Substitutions in a nanobody against an AA1-like protein

The target was an AA1-like domain-containing protein from Sordariales.

Target sequence: MPSHLNHLLLISITLLHITYASSPPTWTFTAYPLPSCASEPTISLNGTGEVECTETAQQMRSYRFSATTETATNWSYSVRLYDQKECLYLSMIHDERDGECQGVGFWSWNVFGFER

Starting nanobody, numbered sequentially along the chain: QVQLQESGGGLVQAGGSLRLSCAASGSTSSINAMGWYRQAPGKEREFVAGITSDGSTNYADSVKGRFTISRDNAKNTVYLQMNSLKPEDTAVYYCAVSNVDITPVLLRLRGLYQYWGQGTQVTVSS

Structure prediction before any mutation:
Amino acid sequence: MPSHLNHLLLISITLLHITYASSPPTWTFTAYPLPSCASEPTISLNGTGEVECTETAQQMRSYRFSATTETATNWSYSVRLYDQKECLYLSMIHDERDGECQGVGFWSWNVFGFER
Amino acid sequence: QVQLQESGGGLVQAGGSLRLSCAASGSTSSINAMGWYRQAPGKEREFVAGITSDGSTNYADSVKGRFTISRDNAKNTVYLQMNSLKPEDTAVYYCAVSNVDITPVLLRLRGLYQYWGQGTQVTVSS
């Protein structure tokens, strides 16, 4: 095979592998039983992927959330916060204020993926 | 996508021991927490044990001192050593994993586990 064709084929294989080897986006979630993210959080989690409905042991009154975005797909994550256990009665969907403390009372939450 | 395969279940007499294994395959590079749940007929699936990526553990009270969870990060495999088995340990045992870096106290929260095995039957005869 011509050297130029072998080079193009190697580049294509390499680009495909890099694309598939991209790390998924990550997220960070902290939750606090006090307003204004006061004191130590009782939930402090880092991860990738979606999280199904998860309950808290006590009412949370504030949180922080942030997520990276996968450049190849524009995929990212956000969190929903619910007034009651079992993800009943949506109180808030996290907006673009990543890393900032936000006040909301909640007893359950989930993490969902979306395309930005 | 992560696929989980449990093995090591079976029939054992009360007072005996079994060792369960669960191998993860597929997109395993982000696996952080691993755990075991069980479900007896007519009951809800319940937490048994969990282990963080750095080896910290959490156990259900009913199994403390009898069961030991461990993992081999190079093989993406979690183990459950079950000693001093009792008839009430009879259940289907499910492996679960999470891409969330779960703190030890939160290892019992079912919603944090994102992938589940098909289960392996453990039967303890009296």
């Amino acid at each position: 095979m011509p050297s130029h064709l072998n080079h193009l084929l190697l580049i294509s294989i390499t680009l495909l592998h890099i694309t598939y080897a991209s790390s998924p986006p990550t997220w960070t979630f902290t939750a606090y039983p006090l307003p204004s993210c006061a004191s130590e959080p009782t939930i402090s989690l880092n991860g990738t992927g979606e999280v199904e409905c998860t309950e808290t042991a006590q009412q949370m009154r504030s949180y922080r959330f942030s997520a990276t975005t996968e450049t190849a797909t524009n995929w990212s994550y956000s969190v929903r916060l619910y007034d009651q256990k079992e993800c009943l009665y949506l109180s808030m969907i996290h907006d673009e204020r990543d890393g900032e403390c936000q006040g909301v009372g909640f007893w359950s939450w989930n993490v969902f993926g979306f395309e930005r | 996508q992560v696929q989980l395969q449990e093995s090591g279940g079976g029939l054992v007499q009360a007072g005996g021991s079994l060792r369960l294994s669960c191998a993860a395959s597929g997109s395993t590079s982000s696996i952080n927490a691993m755990g075991w749940y069980r479900q007896a007929p007519g009951k809800e699936r319940e937490f048994v044990a969990g282990i963080t990526s750095d080896g910290s553990t959490n156990y259900a009270d009913s199994v403390k001192g009898r069961f030991t969870i461990s993992r081999d990060n190079a093989k993406n495999t979690v183990y459950l050593q079950m000693n001093s088995l009792k008839p009430e340990d009879t259940a289907v045992y499910y492996c679960a994993v999470s891409n969330v870096d779960i703190t030890p106290v939160l290892l019992r929260l079912r919603g944090l586990y994102q992938y589940w095995g098909q289960g392996t039957q453990v039967t303890v005869s009296s």

Every structure and every change in binding described here was predicted by computation, and none was measured.

1. The first mutant carried N99E+V100I, and its predicted hold on the target was neither tighter nor looser than that of the template, the best design so far and here the starting nanobody. In the binder's CDR3 loop, glutamate 99 rested against target T48 as asparagine had. Isoleucine 100 kept valine's hydrophobic contacts with target W27 and L45 and also reached G47. The extra contact brought no evident benefit, and neither substitution was kept.

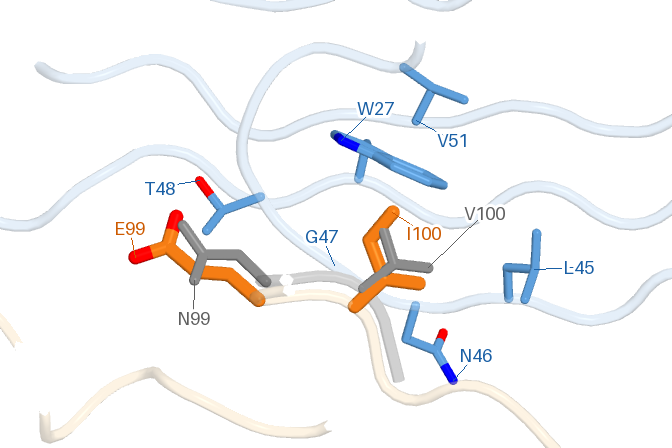
N99E+V100I near target W27, L45, G47 and T48, with old side chains in gray, new ones in orange and target residues in blue. Throughout, dashed lines are the polar contacts of just the one model drawn; a bond that most other predictions lack is treated as absent in the text.

2. S30R+D101E was flagged for a possible large loss of affinity. In CDR1, serine 30 had only grazed target T48, whereas arginine lay against P24 in a target loop. In CDR3, glutamate 101 preserved aspartate's main-chain hydrogen bond with target N46 and added packing against that residue. These contacts did not explain the loss.

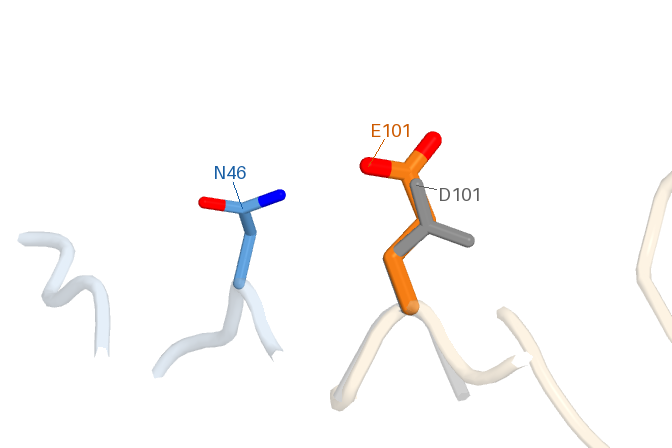
D101E beside target N46.

3. Carrying G111Y, the binder formed a predicted interaction far weaker than the template's. Glycine 111 in CDR3 had joined its backbone to that of target E52 by a hydrogen bond, and with tyrosine there the binder could not be placed reliably. Where two main chains came so close, there was probably too little room for an aromatic ring.

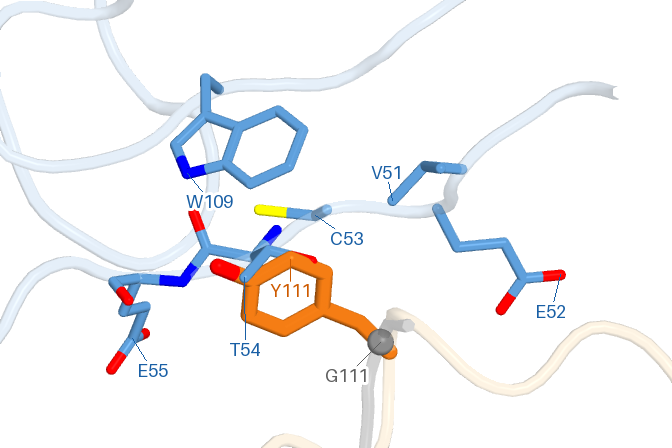
G111Y laid onto the template's pose, near target E52, C53, T54 and W109.

4. R108P, set against the template, came out stronger in predicted binding. Neither arginine nor proline at this CDR3 position made lasting contact with the target, and the backbone bond between binder G111 and target E52 disappeared, so the contacts did not account for the gain. Proline restricts the backbone and may have favored a useful loop shape. This mutant became the template.

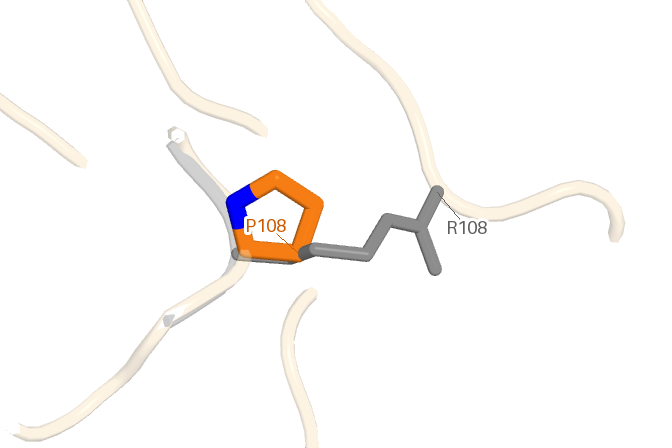
R108P, with no target residue near enough to be drawn.

5. Relative to the new template, L106I+L109M made the nanobody a much poorer predicted binder. These CDR3 leucines had rested on target strands, L106 against I43 and L45, and L109 against T54. Isoleucine only brushed target L45, methionine only skimmed target T54 and E55, and binder L112 lost its packing on target L45. Both replacements were hydrophobic, which suggested that shape mattered here too.

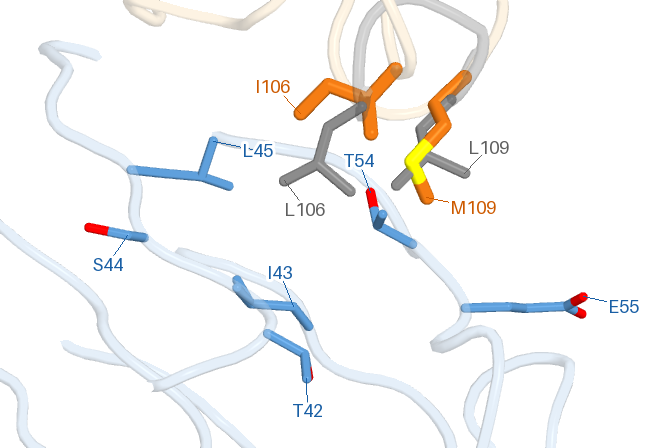
L106I+L109M near target I43, L45, T54 and E55.

6. Introduced into the template, S30Q+N99D produced a large loss in predicted binding. Binder N99 had packed against target T48 and shared a backbone hydrogen bond with it, while binder S30 had scarcely reached it. The mutant gave no dependable complex to inspect. Negative charge alone seemed an insufficient explanation, since glutamate at binder position 99 had been tolerated in the first mutant.

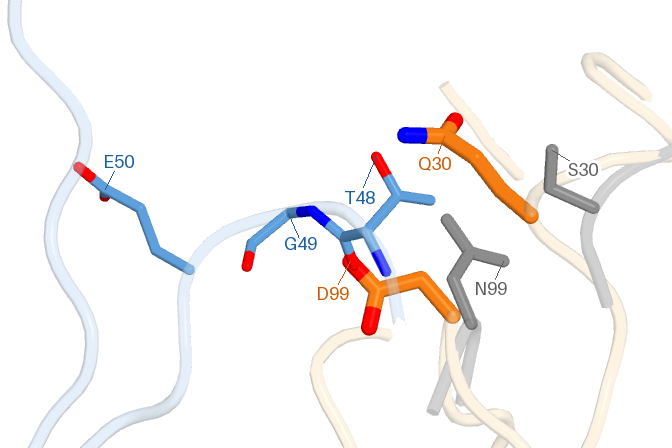
S30Q+N99D superimposed on the template's pose, beside target T48, G49 and E50.

7. The next change was V100L+I102L, and the binder's modelled hold became far looser. In CDR3, V100 had sat against target W27 and L45, with I102 at the fringe of L45. The mutant's placement was uncertain. Valine and isoleucine branch next to the backbone and favor extended chains, so leucine may have altered the local shape, although neither substitution was tested alone.

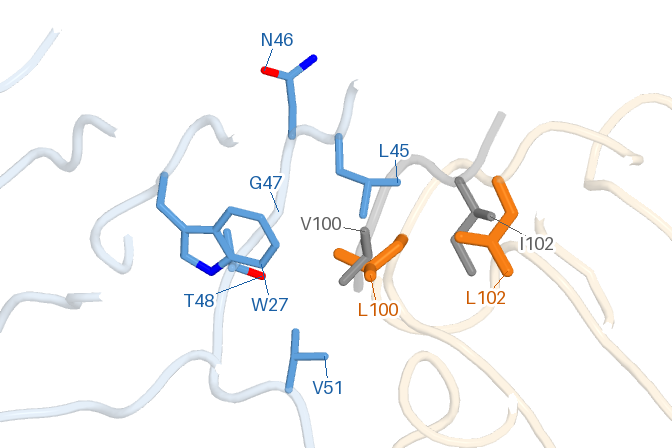
V100L+I102L near target W27, L45 and G47.

8. D101Y+L109Y raised a flag for a steep drop in predicted affinity. Tyrosine 101 retained the backbone bond with target N46 and leaned against it, and tyrosine 109 met target T54 as leucine had. Elsewhere, binder L106 lost its packing against target I43. The rings may have shifted the loop, but so modest a change in contacts hardly explained the size of the drop.

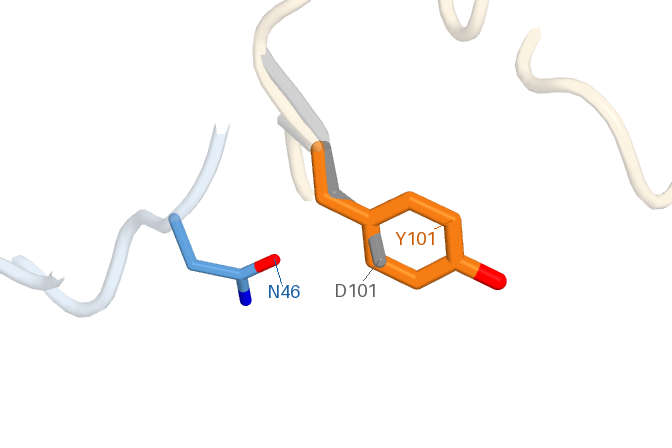
D101Y next to target N46.

9. With D101A+T103W, the computed interaction was much weaker than the template's. Binder D101 had been bonded through its backbone to target N46, and T103, also in CDR3, had lightly touched target S44 and L45. No trustworthy arrangement emerged for the mutant. Tryptophan might have crowded that strand, or alanine might have removed a useful polar group.

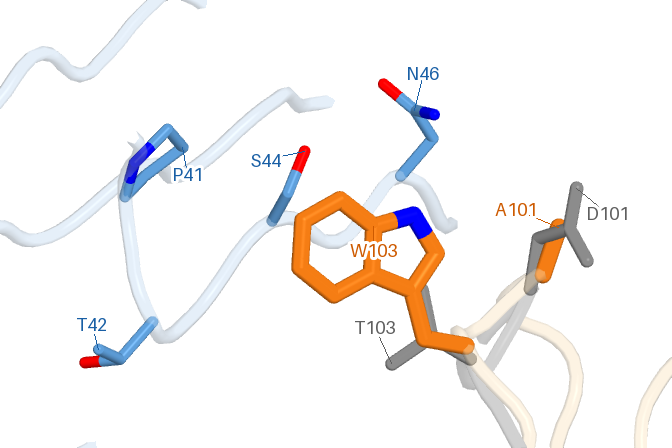
D101A+T103W placed on the template's pose, near target P41, T42, S44 and N46.

10. N99Y+Q114R, compared with the template, was predicted to bind far more weakly. Tyrosine 99 still lay against target T48 but lacked the backbone bond to it. Glutamine 114 in CDR3 had hydrogen-bonded to the backbone of target T48 and E50, whereas arginine merely skimmed G49 and E50. Binder G111 regained its bond to target E52, but binder L112 came away from target T54. The lost hydrogen bonds around target T48 were a plausible cause.

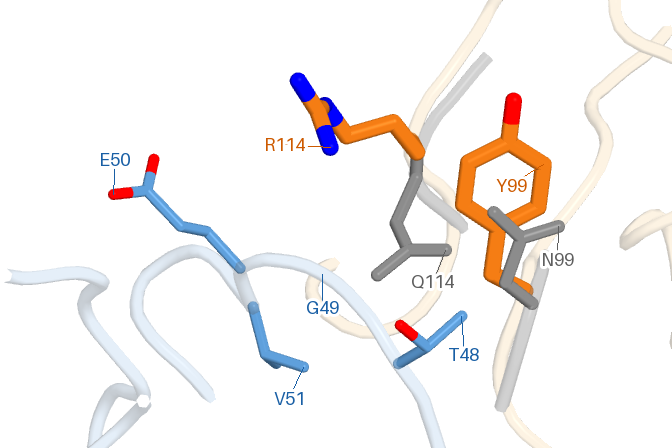
N99Y+Q114R beside target T48, G49, E50 and V51.

11. D101G+L106I made the nanobody a far poorer binder than the template in the prediction. Binder D101 had paired with the backbone of target N46, and binder L106 had covered target I43 and L45, but the mutant could not be positioned with confidence. Glycine may have made the loop too flexible. L106I had also appeared in an earlier loss, so either substitution could have contributed.

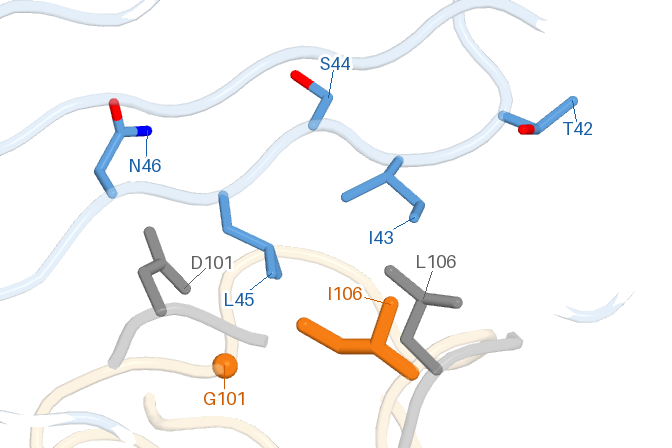
D101G+L106I overlaid on the template's pose, along target I43, S44, L45 and N46.

12. Placed in the template, T103S+L109R brought a large loss in computed binding. Serine 103 gave up threonine's faint contacts with target S44 and L45. Arginine 109 exchanged leucine's packing on target T54 for a hydrogen bond to the backbone of target E55, and binder L106 slipped off target I43. The new bond apparently did not make up for the lost packing.

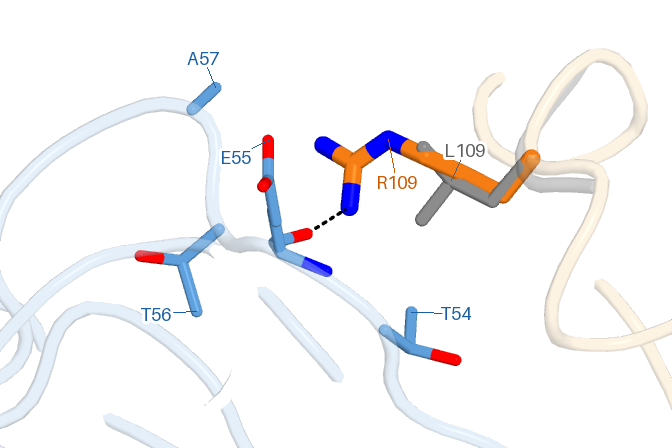
L109R near target T54, E55, T56 and A57.

13. The change was N32Q+L106Q, and the predicted hold on the target tightened. Position 32 in CDR1 made no persistent contact before or after. Glutamine 106 only grazed target L45, giving up leucine's packing there and on I43, and binder L112 also left L45. However, binder D101 gained hydrogen bonds to the backbone and side chain of target N46, and binder G111 recovered its backbone bond with target E52. Those bonds may have outweighed the lost packing. Both substitutions joined R108P in the template.

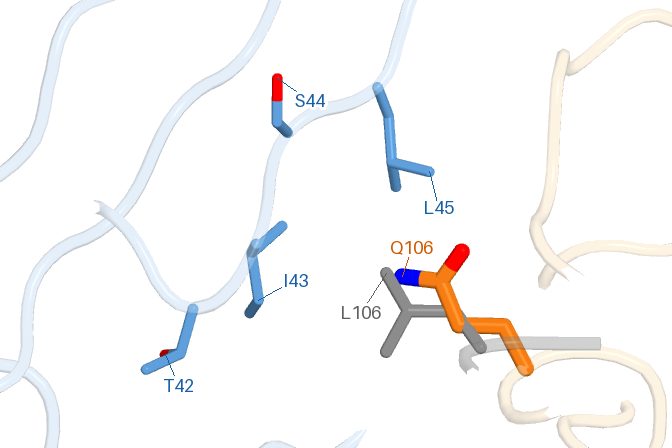
L106Q beside target T42, I43, S44 and L45.

14. D101E+L109D was flagged for a large predicted fall in affinity. In this template, binder D101 had packed against target L45 and N46 and hydrogen-bonded to the latter, while binder L109 had rested on target T54. The mutant had no reliable binding geometry. Glutamate may have been too long for those bonds, and aspartate 109 put a charge where a nonpolar side chain had packed.

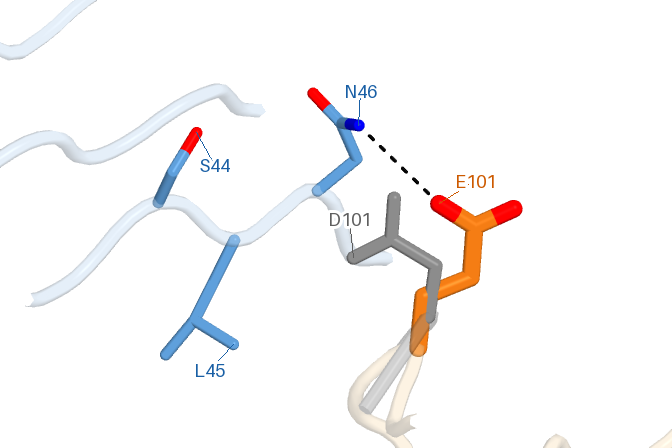
D101E near target S44, L45 and N46.

15. Carrying D101N+Q106L, the binder formed a stronger predicted interaction than the template did. Asparagine 101 kept the main-chain bond and packing with target N46, though not aspartate's additional hydrogen bonds or its contact with target L45. The restored leucine 106 settled against target L45, as binder L112 again did. Renewed hydrophobic packing, a neutral amide at 101, or both may have helped. This mutant became the template, retaining N32Q and R108P.

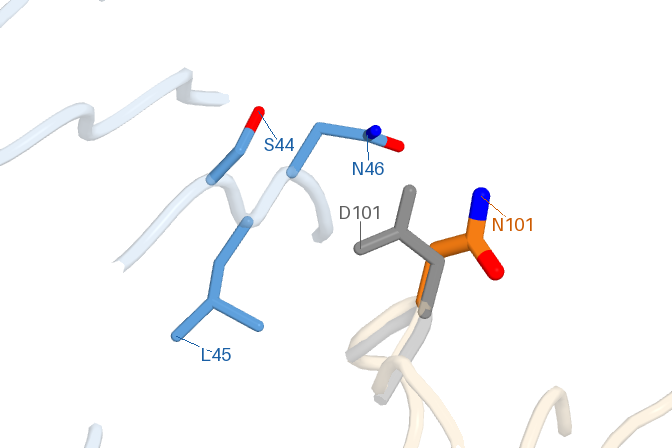
D101N alongside target S44, L45 and N46.

16. N101R+L112I, against this template, came out far weaker in modelled binding. Arginine 101 maintained asparagine's contacts with target N46. Leucine 112 in CDR3 had bridged target L45, T54 and W109, but isoleucine made only glancing contact with target V51 and T54. Binder I102 moved against target L45 as binder L106 withdrew. The contacts pointed to disrupted packing around position 112, though the pairing left that unproven.

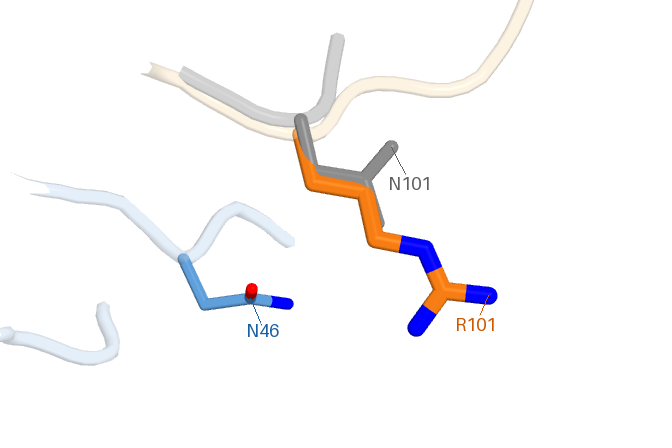
N101R beside target N46.

17. Relative to the template, I102L+L112F yielded a much poorer predicted binder. Binder I102 had only brushed target L45, while binder L112 had nestled among target L45, T54 and W109. No convincing complex was obtained for the mutant. Phenylalanine may have been too bulky for that site, but I102L had also featured in an earlier loss.

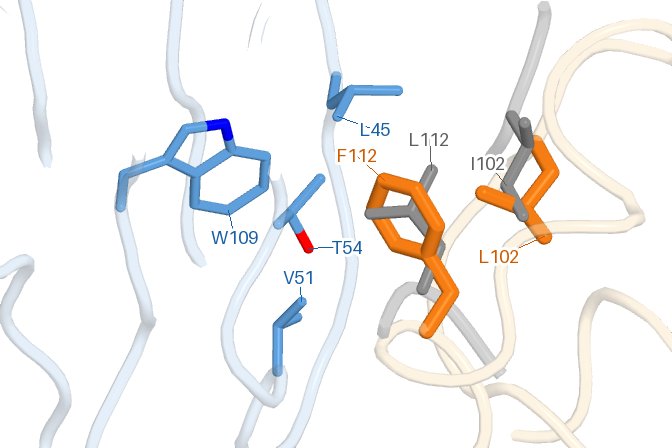
I102L+L112F near target L45, V51, T54 and W109.

18. Introduced into the template, G111S produced no net change in predicted binding. Serine lost glycine's backbone bond with target E52, but packed against target E52 and T54 and hydrogen-bonded to T54. Binder L109 and L112 both lost their packing on that threonine, so gains and losses appeared to cancel. A small side chain was tolerated where tyrosine had not been, and the template kept its glycine.

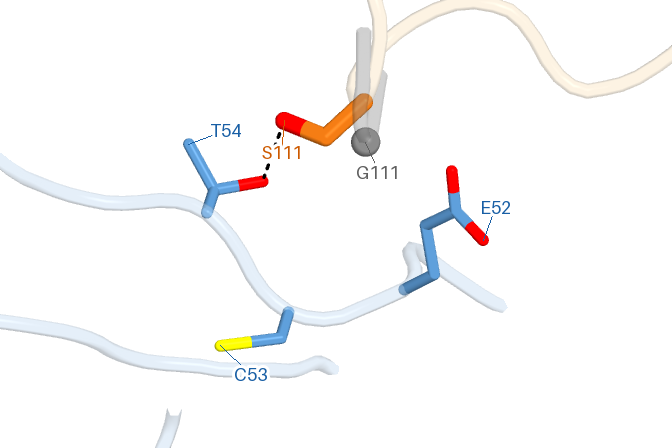
G111S near target E52, C53 and T54.

The best design overall was mutant 15, which differed from the start by N32Q+D101N+R108P. Its predicted binding was far better than the starting nanobody's, and its interface was modelled with confidence.

Its sequence was: QVQLQESGGGLVQAGGSLRLSCAASGSTSSIQAMGWYRQAPGKEREFVAGITSDGSTNYADSVKGRFTISRDNAKNTVYLQMNSLKPEDTAVYYCAVSNVNITPVLLPLRGLYQYWGQGTQVTVSS

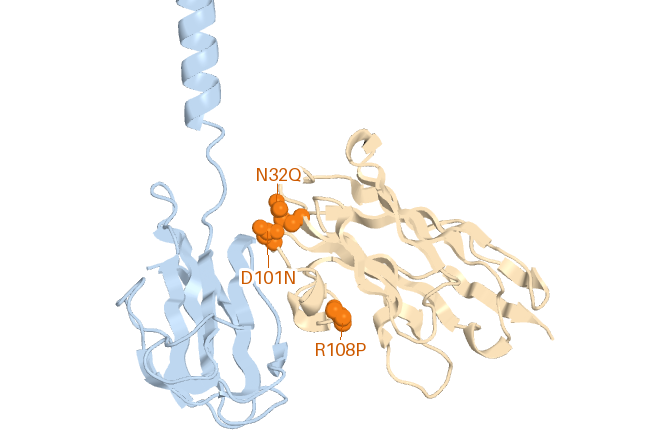
The whole final complex, with the target in pale blue, the binder in pale orange and the side chains of N32Q+D101N+R108P as orange spheres.

Against this target, the predictions favored a CDR3 that combined hydrogen bonds to the target's backbone with closely fitted aliphatic side chains. Binder N99, N101 and G111 paired main chain to main chain with target T48, N46 and E52, respectively, and binder Q114 bonded to the backbone of target T48 and E50. Binder V100 covered target W27 and L45, binder L106 met target L45, binder L109 met target T54, and binder L112 spanned target L45, T54 and W109.

On the binder, the favored choices were asparagine or glutamate at 99, valine or isoleucine at 100, a short polar residue such as asparagine or aspartate at 101, leucine at 109 and 112, glycine or serine at 111, and glutamine at 114. Position 106 held leucine in the best design, although glutamine had also been part of a gain. Proline at 108 was the only substitution to improve predicted binding on its own, and it did so without lasting target contact. The contribution of glutamine 32 remained unresolved.

The predictions argued most directly against a bulky ring at binder position 111. They also disfavored every mutant that replaced binder L109, L112 or Q114, or that carried the seemingly conservative I102L, L106I or D101E. Those substitutions always came with a partner, so they were grounds for caution without being established causes.